# Editing an antibody against an HMA domain-containing protein

The antibody Fv studied here covers a surface of an HMA domain-containing protein made of two helices, the edge of a strand and neighbouring loops. All structures and binding outcomes below come from computation, not experiment.

Target sequence: MSRIYHVYALSDRLKAKRIEGEIAKVDGVKDIRISEDLNEMNIEVDTGKISAVMERVVNICSRISYGCEVKYKFI

Starting antibody: VH: EVQLQQSGAELVRPGASVKLSCKASGYTFTDSNIHWVKQTPVHGLEWIGAIDPELGSTVYNQKFKGKATLTADISSTTAYMELRSLTSEDSAVYFCISLIYFEENDYWGQGTTLTVSS VL: DIVMTQSPSSLAVSAGEKVTLSCKSSQSLVLKSNGINALAWYQQKPGLSPTLLIYWGSKRLSGVPDRFTGSGSGTDFTLTITSVQAEDLAVYYCKQDLDLATFGGGTKLEIK

In silico complex, binder last:
Amino acid sequence: MSRIYHVYALSDRLKAKRIEGEIAKVDGVKDIRISEDLNEMNIEVDTGKISAVMERVVNICSRISYGCEVKYKFI
Amino acid sequence: EVQLQQSGAELVRPGASVKLSCKASGYTFTDSNIHWVKQTPVHGLEWIGAIDPELGSTVYNQKFKGKATLTADISSTTAYMELRSLTSEDSAVYFCISLIYFEENDYWGQGTTLTVSS
Amino acid sequence: DIVMTQSPSSLAVSAGEKVTLSCKSSQSLVLKSNGINALAWYQQKPGLSPTLLIYWGSKRLSGVPDRFTGSGSGTDFTLTITSVQAEDLAVYYCKQDLDLATFGGGTKLEIK
Repeated sequence: MSRIYHVYALSDRLKAKRIEGEIAKVDGVKDIRISEDLNEMNIEVDTGKISAVMERVVNICSRISYGCEVKYKFI
Repeated sequence: EVQLQQSGAELVRPGASVKLSCKASGYTFTDSNIHWVKQTPVHGLEWIGAIDPELGSTVYNQKFKGKATLTADISSTTAYMELRSLTSEDSAVYFCISLIYFEENDYWGQGTTLTVSS
Repeated sequence: DIVMTQSPSSLAVSAGEKVTLSCKSSQSLVLKSNGINALAWYQQKPGLSPTLLIYWGSKRLSGVPDRFTGSGSGTDFTLTITSVQAEDLAVYYCKQDLDLATFGGGTKLEIK
């Protein structure tokens, strides 16, 4: 299943690439992409794993980019 | 203690290439991005580009594409910048800079003076 | 490319005086996601490497004396030194990192 998140406090393209690379290694992630403007993140996750994956995603973002947060995008 | 030790001064002829080094110590090298900056009296500080040592991914100032190539060696915790097709315009002091993930500060090397003369 | 313009290019003041240094960008440096300014100030003392003083426009790095104050927002930024000391002899640079990175031309501060 795919989910889109708002990304906050991310402006560095190398950090964004590093975040993508680390998230791609998380068990249950099928695909990960941060938008070119660095404001959105699209994650495809195995059924039933979204909660565990997002805990890891939050930790990865904050570790690599100080103050970086992700919030679910309501459409 | 975080330290970046840059290679010594270089005197080279026009048309040659040079590879400058930046040895990092005192922190986990792969938890950082390494940036490079050129300093001249005329232009002041100019950002050249940056590298993620873990991924090898790079971004460059458009002005320095084709001039500069950034690489890194994790096993020796050393970042490199190669400057090709040297001209007198490349004569400058070059700094490497470590932006360590959890830290607000950045750490600068001592600078390497490059002189390109015929 | 975002152009950074600093003024004045140099100035000389007596110890204890207040100085203000200007940095202007060709585009707003506000990061839309959280409203912070992608602007830093650096000090370079003679013969040394630059050191970071201020980031996010106004946040003082730990250990920097409180006589150094960053202010401003968007395109207009100021570094203020409220009681200049002899050790403040340096060139001061602003830097944007909203889109890649660009430094200003620098301001040379001399102490009479």

Numbering runs sequentially along each chain. Antibody residues are marked heavy or light, and unmarked residues belong to the target. Each variant is compared with the parent sequence, the best design so far, and its edits are dropped unless it becomes the new parent.

## Heavy E to L at position 54, heavy L to H at position 55

In CDR-H2, heavy E54 rests against R18, close to the like-charged E22, while heavy L55 lies against K17 and R18. Which way does predicted binding move?

Sharply downward. No reliable pose emerges, so contacts cannot explain the drop or assign it to either edit.

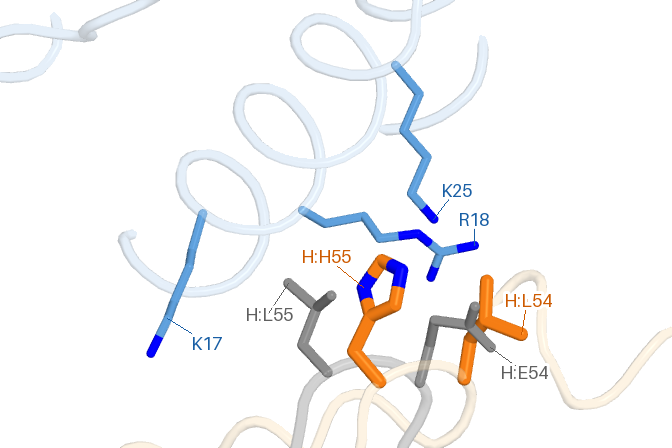
Heavy L to H at 55 and E to L at 54 near K17, R18 and K25, with old side chains gray, new ones orange and target residues blue. The close-ups each come from a single predicted structure, whose polar contacts are dashed; the text follows the consensus of the predictions, so the two can differ.

## Heavy E to Y at position 54, light D to G at position 97

Heavy E54 contacts R18, and light D97, in CDR-L3, grazes S11. Does this pair favour binding or disfavour it?

Neither, the model suggests. Heavy Y54 keeps the R18 contact and hydrogen bonds to K25, while light G97 still grazes S11. An extra hydrogen bond need not bring a net gain.

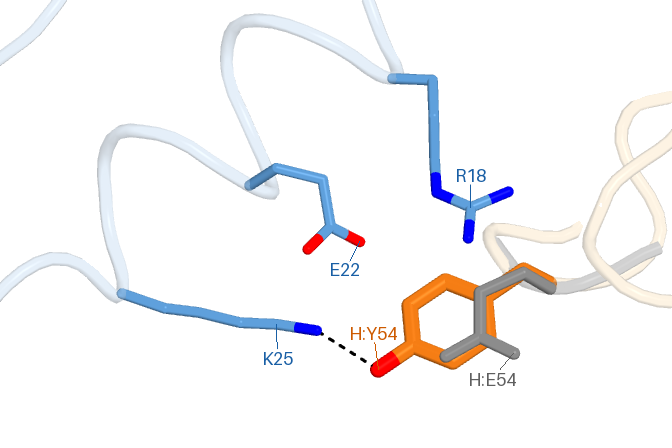
Heavy E to Y at 54, with R18, E22 and K25.

## Heavy T to H at position 30, heavy I to S at position 51

Heavy T30, in CDR-H1, hydrogen bonds to R18 through its backbone, and heavy I51 hardly reaches L14. Is this variant a weaker or stronger partner?

Much weaker, by prediction, with no dependable pose. Losing the isoleucine might unsettle CDR-H2, but no contacts are available to test that idea.

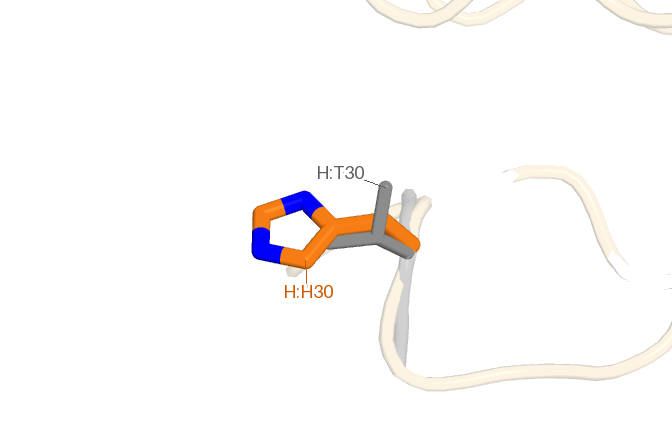
Heavy T to H at 30, with no target residue near enough to draw.

## Heavy L to Y at position 55, light A to S at position 101

Heavy L55 lies against K17 and R18, whereas light A101 has no lasting target contact. Does computed binding rise or fall?

It holds level. Heavy Y55 contacts R18 and G21 and hydrogen bonds to E22 and K25, while light S101 stays uninvolved. Heavy D52 replaces heavy V59 against L14. The new bonds may merely offset the lost K17 contact.

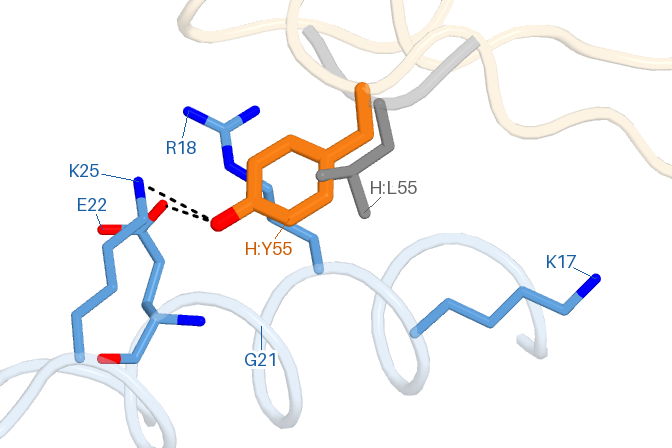
Heavy L to Y at 55, with K17, R18, G21, E22 and K25.

## Heavy F to G at position 102, heavy E to P at position 104

In CDR-H3, heavy F102 leans on R63 and heavy E104 brushes Y66. Do these edits favour binding?

They do in the prediction, and the variant becomes the parent sequence. Heavy G102 forms a backbone-to-backbone hydrogen bond with R63. Heavy P104 and light Y55 settle against Y66, and light I36 replaces light N34 against A9. Glycine probably lets the loop approach the helix while proline offers Y66 a nonpolar ring, though their contributions cannot be separated.

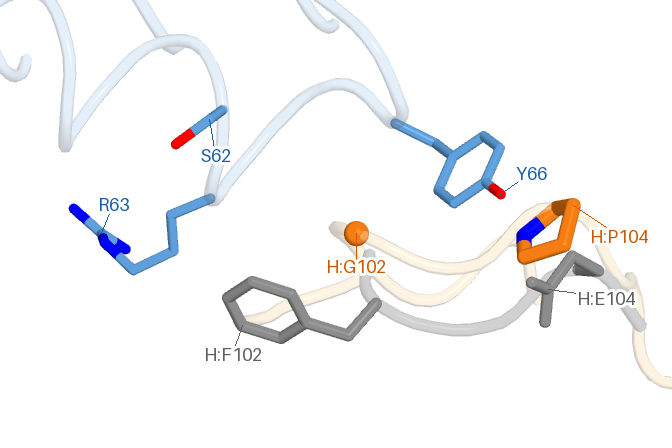
Heavy F to G at 102 and E to P at 104, with S62, R63 and Y66.

## Heavy E to Q at position 54, light L to F at position 31

Heavy E54 contacts R18, and light L31, in CDR-L1, contacts S11. Is the resulting partner weaker or stronger?

Apparently neither, as modelled. Both replacements keep those contacts, while light I36 leaves A9. Removing the charge at heavy 54 brings no evident gain in this pairing.

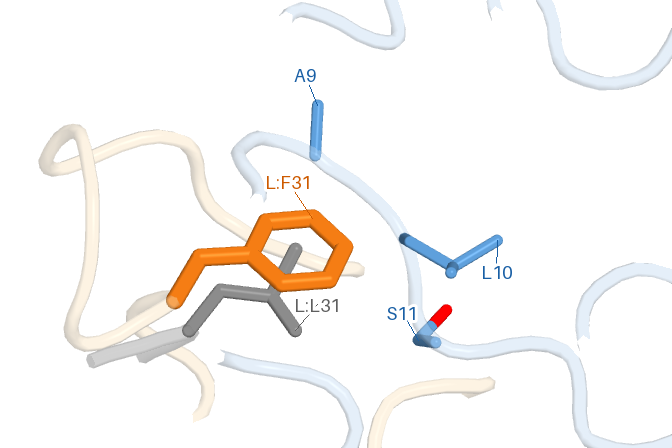
Light L to F at 31, with A9, L10 and S11.

## Heavy D to E at position 31, heavy E to L at position 54

In the current parent, heavy D31 only skims R18, while heavy E54 rests against it. In which direction does predicted binding go?

Upward, and both edits are carried forward. Heavy E31 forms a salt bridge with R63, plausibly through its longer reach, and heavy L54 offers R18 a nonpolar neighbour. Light Y55 gains a hydrogen bond to Y66, and light S33 shifts its bond from the A9 backbone to that of V7. The same leucine appears in the first variant, so either the histidine or the different parent likely accounts for that drop.

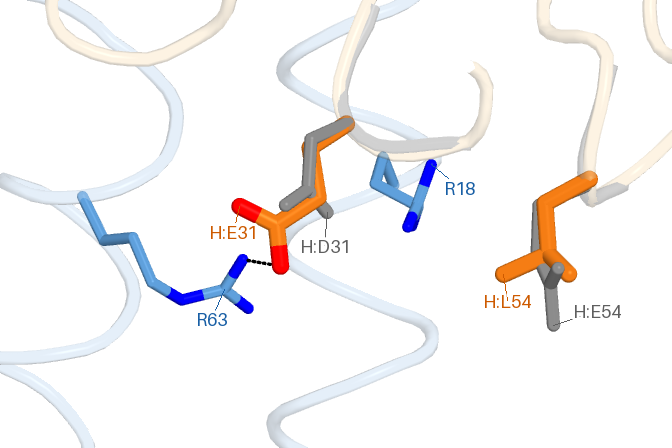
Heavy D to E at 31 and E to L at 54, with R18 and R63.

## Heavy L to I at position 55, light S to T at position 33

Heavy L55 contacts K17 and R18. Light S33 touches Y8 and hydrogen bonds to the V7 backbone. Do these edits help binding or hinder it?

Neither, by computation. Heavy I55 keeps only R18, but heavy S57 picks up K17. Light T33 retains the serine's contacts and adds N39. Both swaps seem to preserve the existing chemistry.

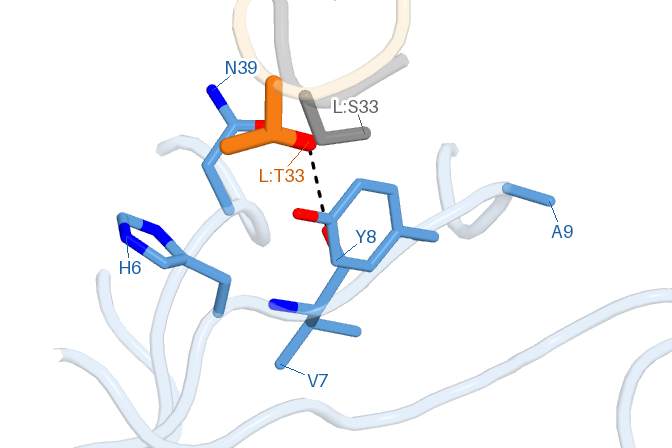
Light S to T at 33, with H6, V7, Y8, A9 and N39.

## Heavy S to K at position 57, heavy G to F at position 102

Heavy S57 sits at the fringe of L14 and K17. Heavy G102 makes backbone hydrogen bonds with R63 and I64. Is this a weaker or stronger partner?

Far weaker, the model indicates. Heavy K57 stays peripheral, heavy F102 loses the backbone bonds, and light Y55 lets go of Y66. The ring probably holds the loop away, although lysine near K17 may also cost something.

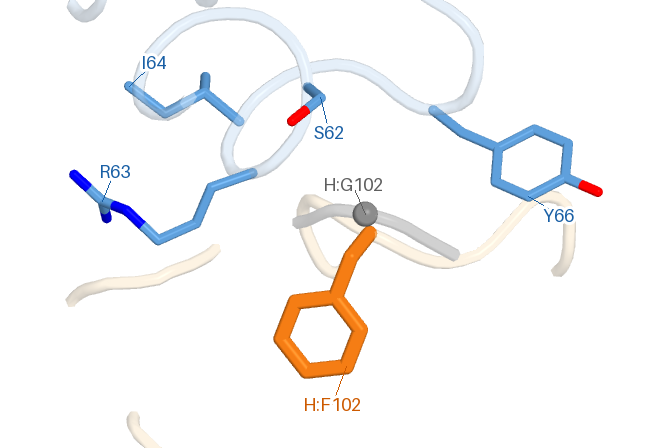
Heavy G to F at 102, with S62, R63, I64 and Y66.

## Heavy L to R at position 55, heavy Y to W at position 101

Heavy L55 contacts K17 and R18. Heavy Y101 nestles against K15, R18 and I64 and hydrogen bonds to R18. How does predicted binding change?

It deteriorates greatly, leaving no trustworthy pose. Arginine could repel the basic helix, and tryptophan is bulkier and lacks the hydroxyl, but both explanations are conjecture.

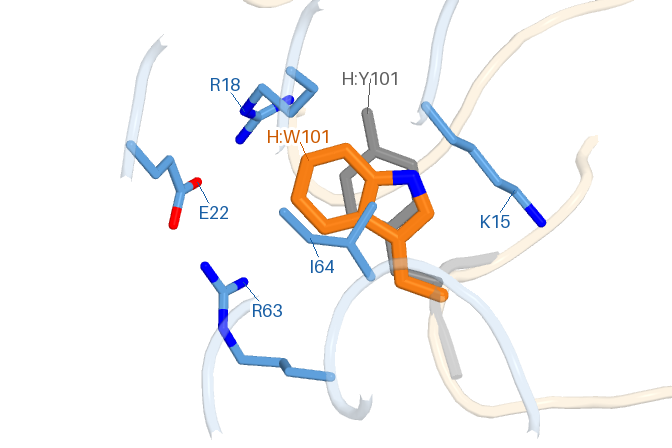
Heavy Y to W at 101, laid onto the parent's pose, with K15, R18, E22, R63 and I64.

## Heavy T to F at position 30, heavy E to Q at position 103

The heavy T30 backbone bonds to R18, and heavy E103 brushes Y66. Is binding favoured or disfavoured?

Neither, in the prediction. Both contacts survive, heavy S57 gains K17, and light S33 loses its V7 bond. A backbone bond can outlast a side-chain swap, so bulk at heavy 30 seems an unlikely cause of the earlier histidine variant's drop.

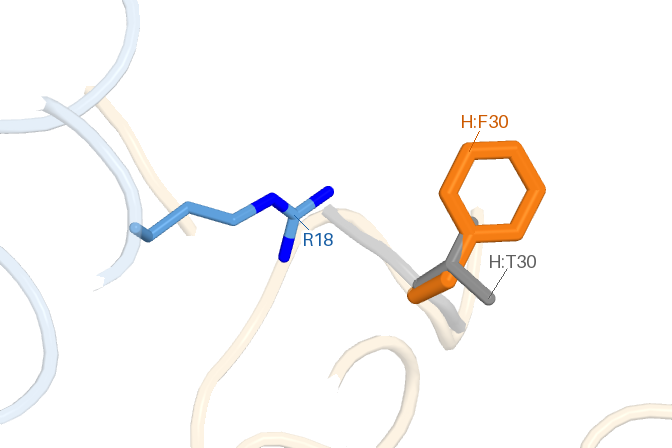
Heavy T to F at 30, with R18.

## Heavy G to S at position 102, light Y to P at position 55

Heavy G102 bonds to the R63 and I64 backbones. Light Y55, a framework residue, lies against Y66 and hydrogen bonds to it. Does the variant bind more weakly or more strongly?

More weakly, as computed. Heavy S102 loses the backbone bonds, and light P55 and light W56 both lack contact with Y66. Light N34 leaves Y8, and light S33 returns to A9. Even serine may crowd heavy 102, but the missing tyrosine could equally be responsible.

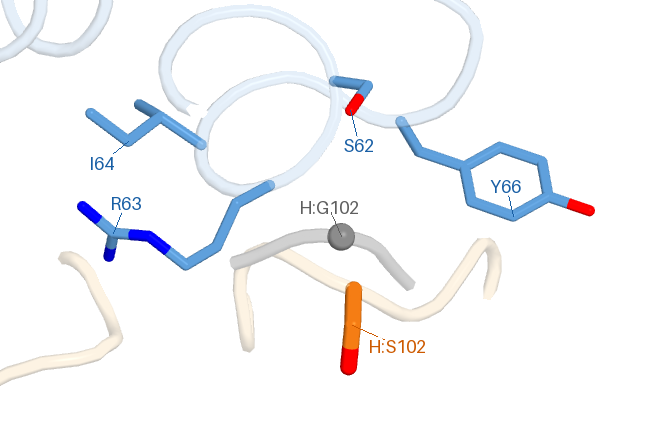
Heavy G to S at 102, with S62, R63, I64 and Y66.

## Heavy L to D at position 99, light I to F at position 36

Heavy L99, in CDR-H3, hardly reaches D12, and light I36 rests on A9. Does predicted binding go up or down?

Up, making this the parent sequence. Heavy D99 forms a salt bridge with K15, despite the like-charged D12 nearby. Light F36 has no lasting contact, light S33 loses its V7 bond, and light N34 leaves Y8. The salt bridge is the likeliest source of the gain, though it is not tested alone.

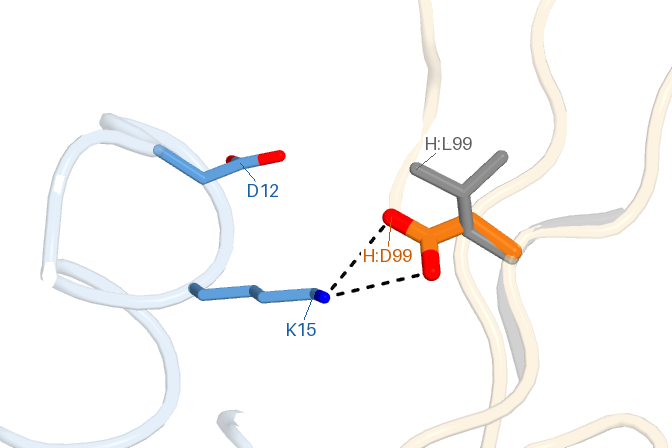
Heavy L to D at 99, with D12 and K15.

## Heavy L to E at position 54, heavy P to F at position 104

Heavy L54 lies against R18, and heavy P104 against Y66. Does this pair favour binding or disfavour it?

It strongly disfavours predicted binding. Both new residues keep those partners, but light Y55 no longer stacks against Y66. Phenylalanine may disturb that cluster, or glutamate may suit R18 less well than leucine. The contacts explain little of so large a drop.

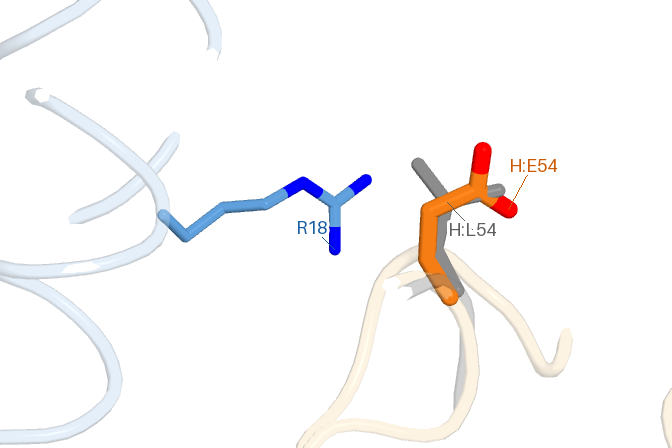
Heavy L to E at 54, with R18.

## Heavy T to D at position 58, heavy V to S at position 59

Heavy T58 grazes L14, while heavy V59 rests against it. Is the variant a weaker or stronger partner?

Neither, the model suggests. Both replacements keep their contacts, though heavy N33 loses L14. This edge appears to tolerate polar residues.

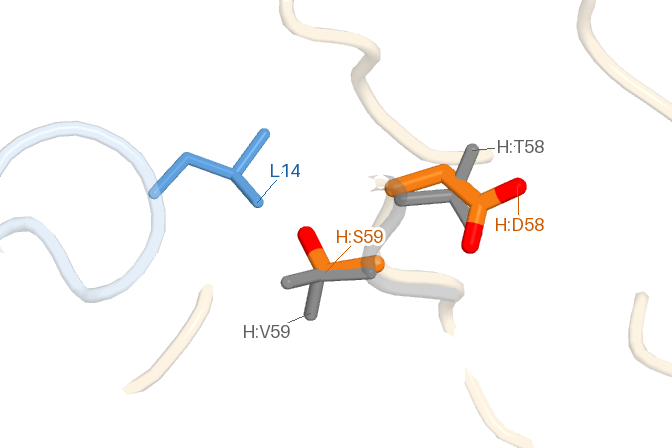
Heavy V to S at 59 and T to D at 58, with L14.

## Heavy E to D at position 31, heavy S to L at position 57

Heavy E31 now forms salt bridges with R18 and R63, close to the like-charged E22. Heavy S57 contacts K17. Which way does computed binding shift?

It shows no clear change. Heavy D31 loses both bridges, and heavy L57 keeps K17. The bridges may be worth little once repulsion from E22 is counted, or the leucine may compensate.

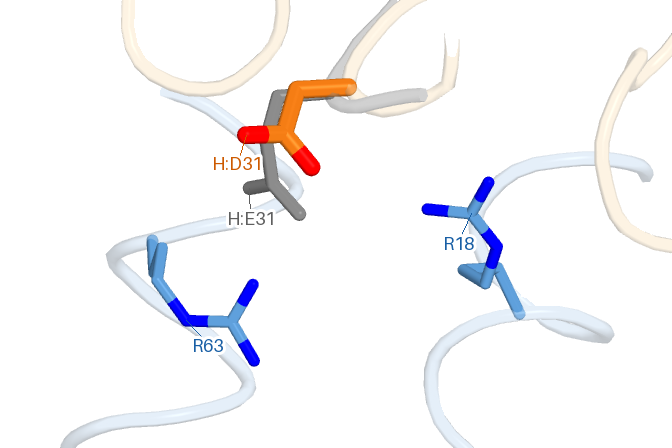
Heavy E to D at 31, with R18 and R63.

## Heavy H to Y at position 35, heavy Y to L at position 101

Heavy H35 skims D12. Heavy Y101 contacts K15, R18 and I64, with a hydrogen bond to R18. Do these edits help or hinder?

They hinder predicted binding. Heavy Y35 makes no lasting contact, and heavy L101 keeps K15 and I64 but loses R18. Although heavy E31 is no longer close to E22, the missing ring and hydroxyl probably matter more.

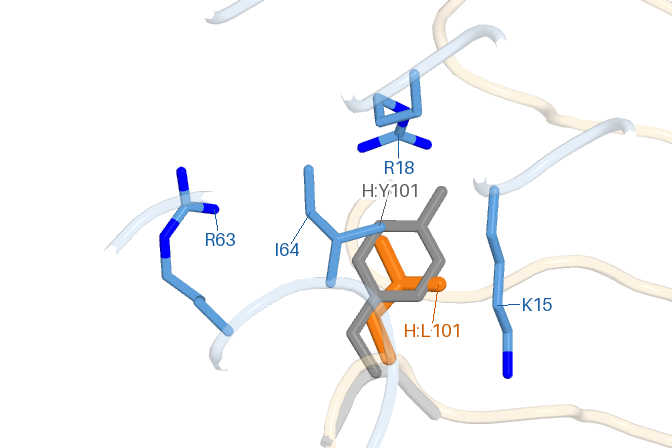
Heavy Y to L at 101, with K15, R18, R63 and I64.

## Heavy D to T at position 99, light Y to K at position 55

Heavy D99 pairs with K15 near D12, and light Y55 holds Y66 by packing and a hydrogen bond. Is this partner weaker or stronger?

Much weaker, by prediction. Heavy T99 and light K55 only graze those residues, and heavy E31 loses its R18 bridge. Light S33 and light N34 gain contacts around V7, Y8 and N39, but these apparently cannot replace the lost interactions.

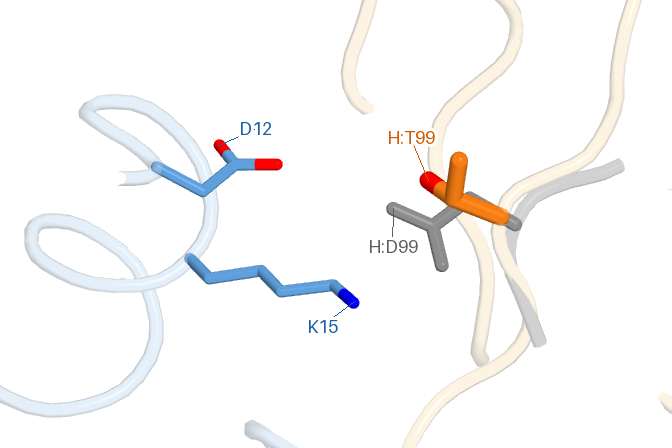
Heavy D to T at 99, with D12 and K15.

## What this target wants from a binder

The best design carries heavy E31, L54, D99, G102 and P104, together with light F36. It is predicted to bind far better than the starting antibody, with a confidently modelled interface.

Final antibody: VH: EVQLQQSGAELVRPGASVKLSCKASGYTFTESNIHWVKQTPVHGLEWIGAIDPLLGSTVYNQKFKGKATLTADISSTTAYMELRSLTSEDSAVYFCISDIYGEPNDYWGQGTTLTVSS VL: DIVMTQSPSSLAVSAGEKVTLSCKSSQSLVLKSNGFNALAWYQQKPGLSPTLLIYWGSKRLSGVPDRFTGSGSGTDFTLTITSVQAEDLAVYYCKQDLDLATFGGGTKLEIK

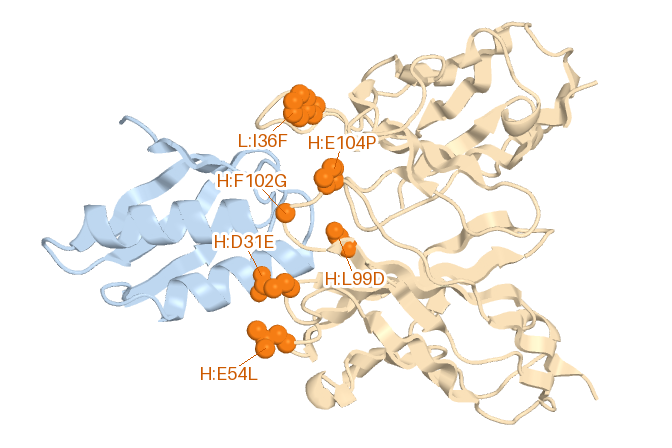
The whole final complex, with the target pale blue, the antibody pale orange and side chains that differ from the start as orange spheres.

Because the edits come in pairs, these preferences are inferences. Along the helix bearing K15, K17 and R18, the predictions favour well-placed acids: heavy D99 for K15 and heavy D52, never edited, for R18. Heavy E31 reaches R18 and R63 but appears less essential. They also favour tyrosine at heavy 101, leucine at heavy 54, and leucine, isoleucine or tyrosine at heavy 55.

At R63 and Y66, the predictions favour glycine at heavy 102 for backbone hydrogen bonding, with proline at heavy 104 and the aromatic light Y55 and light W56 around Y66. The margins near L14 and S11 look more permissive.

The modelled results argue against adding a side chain at heavy 102, replacing either key tyrosine, giving up the K15 salt bridge, or placing histidine or arginine at heavy 55, beside the target's basic residues.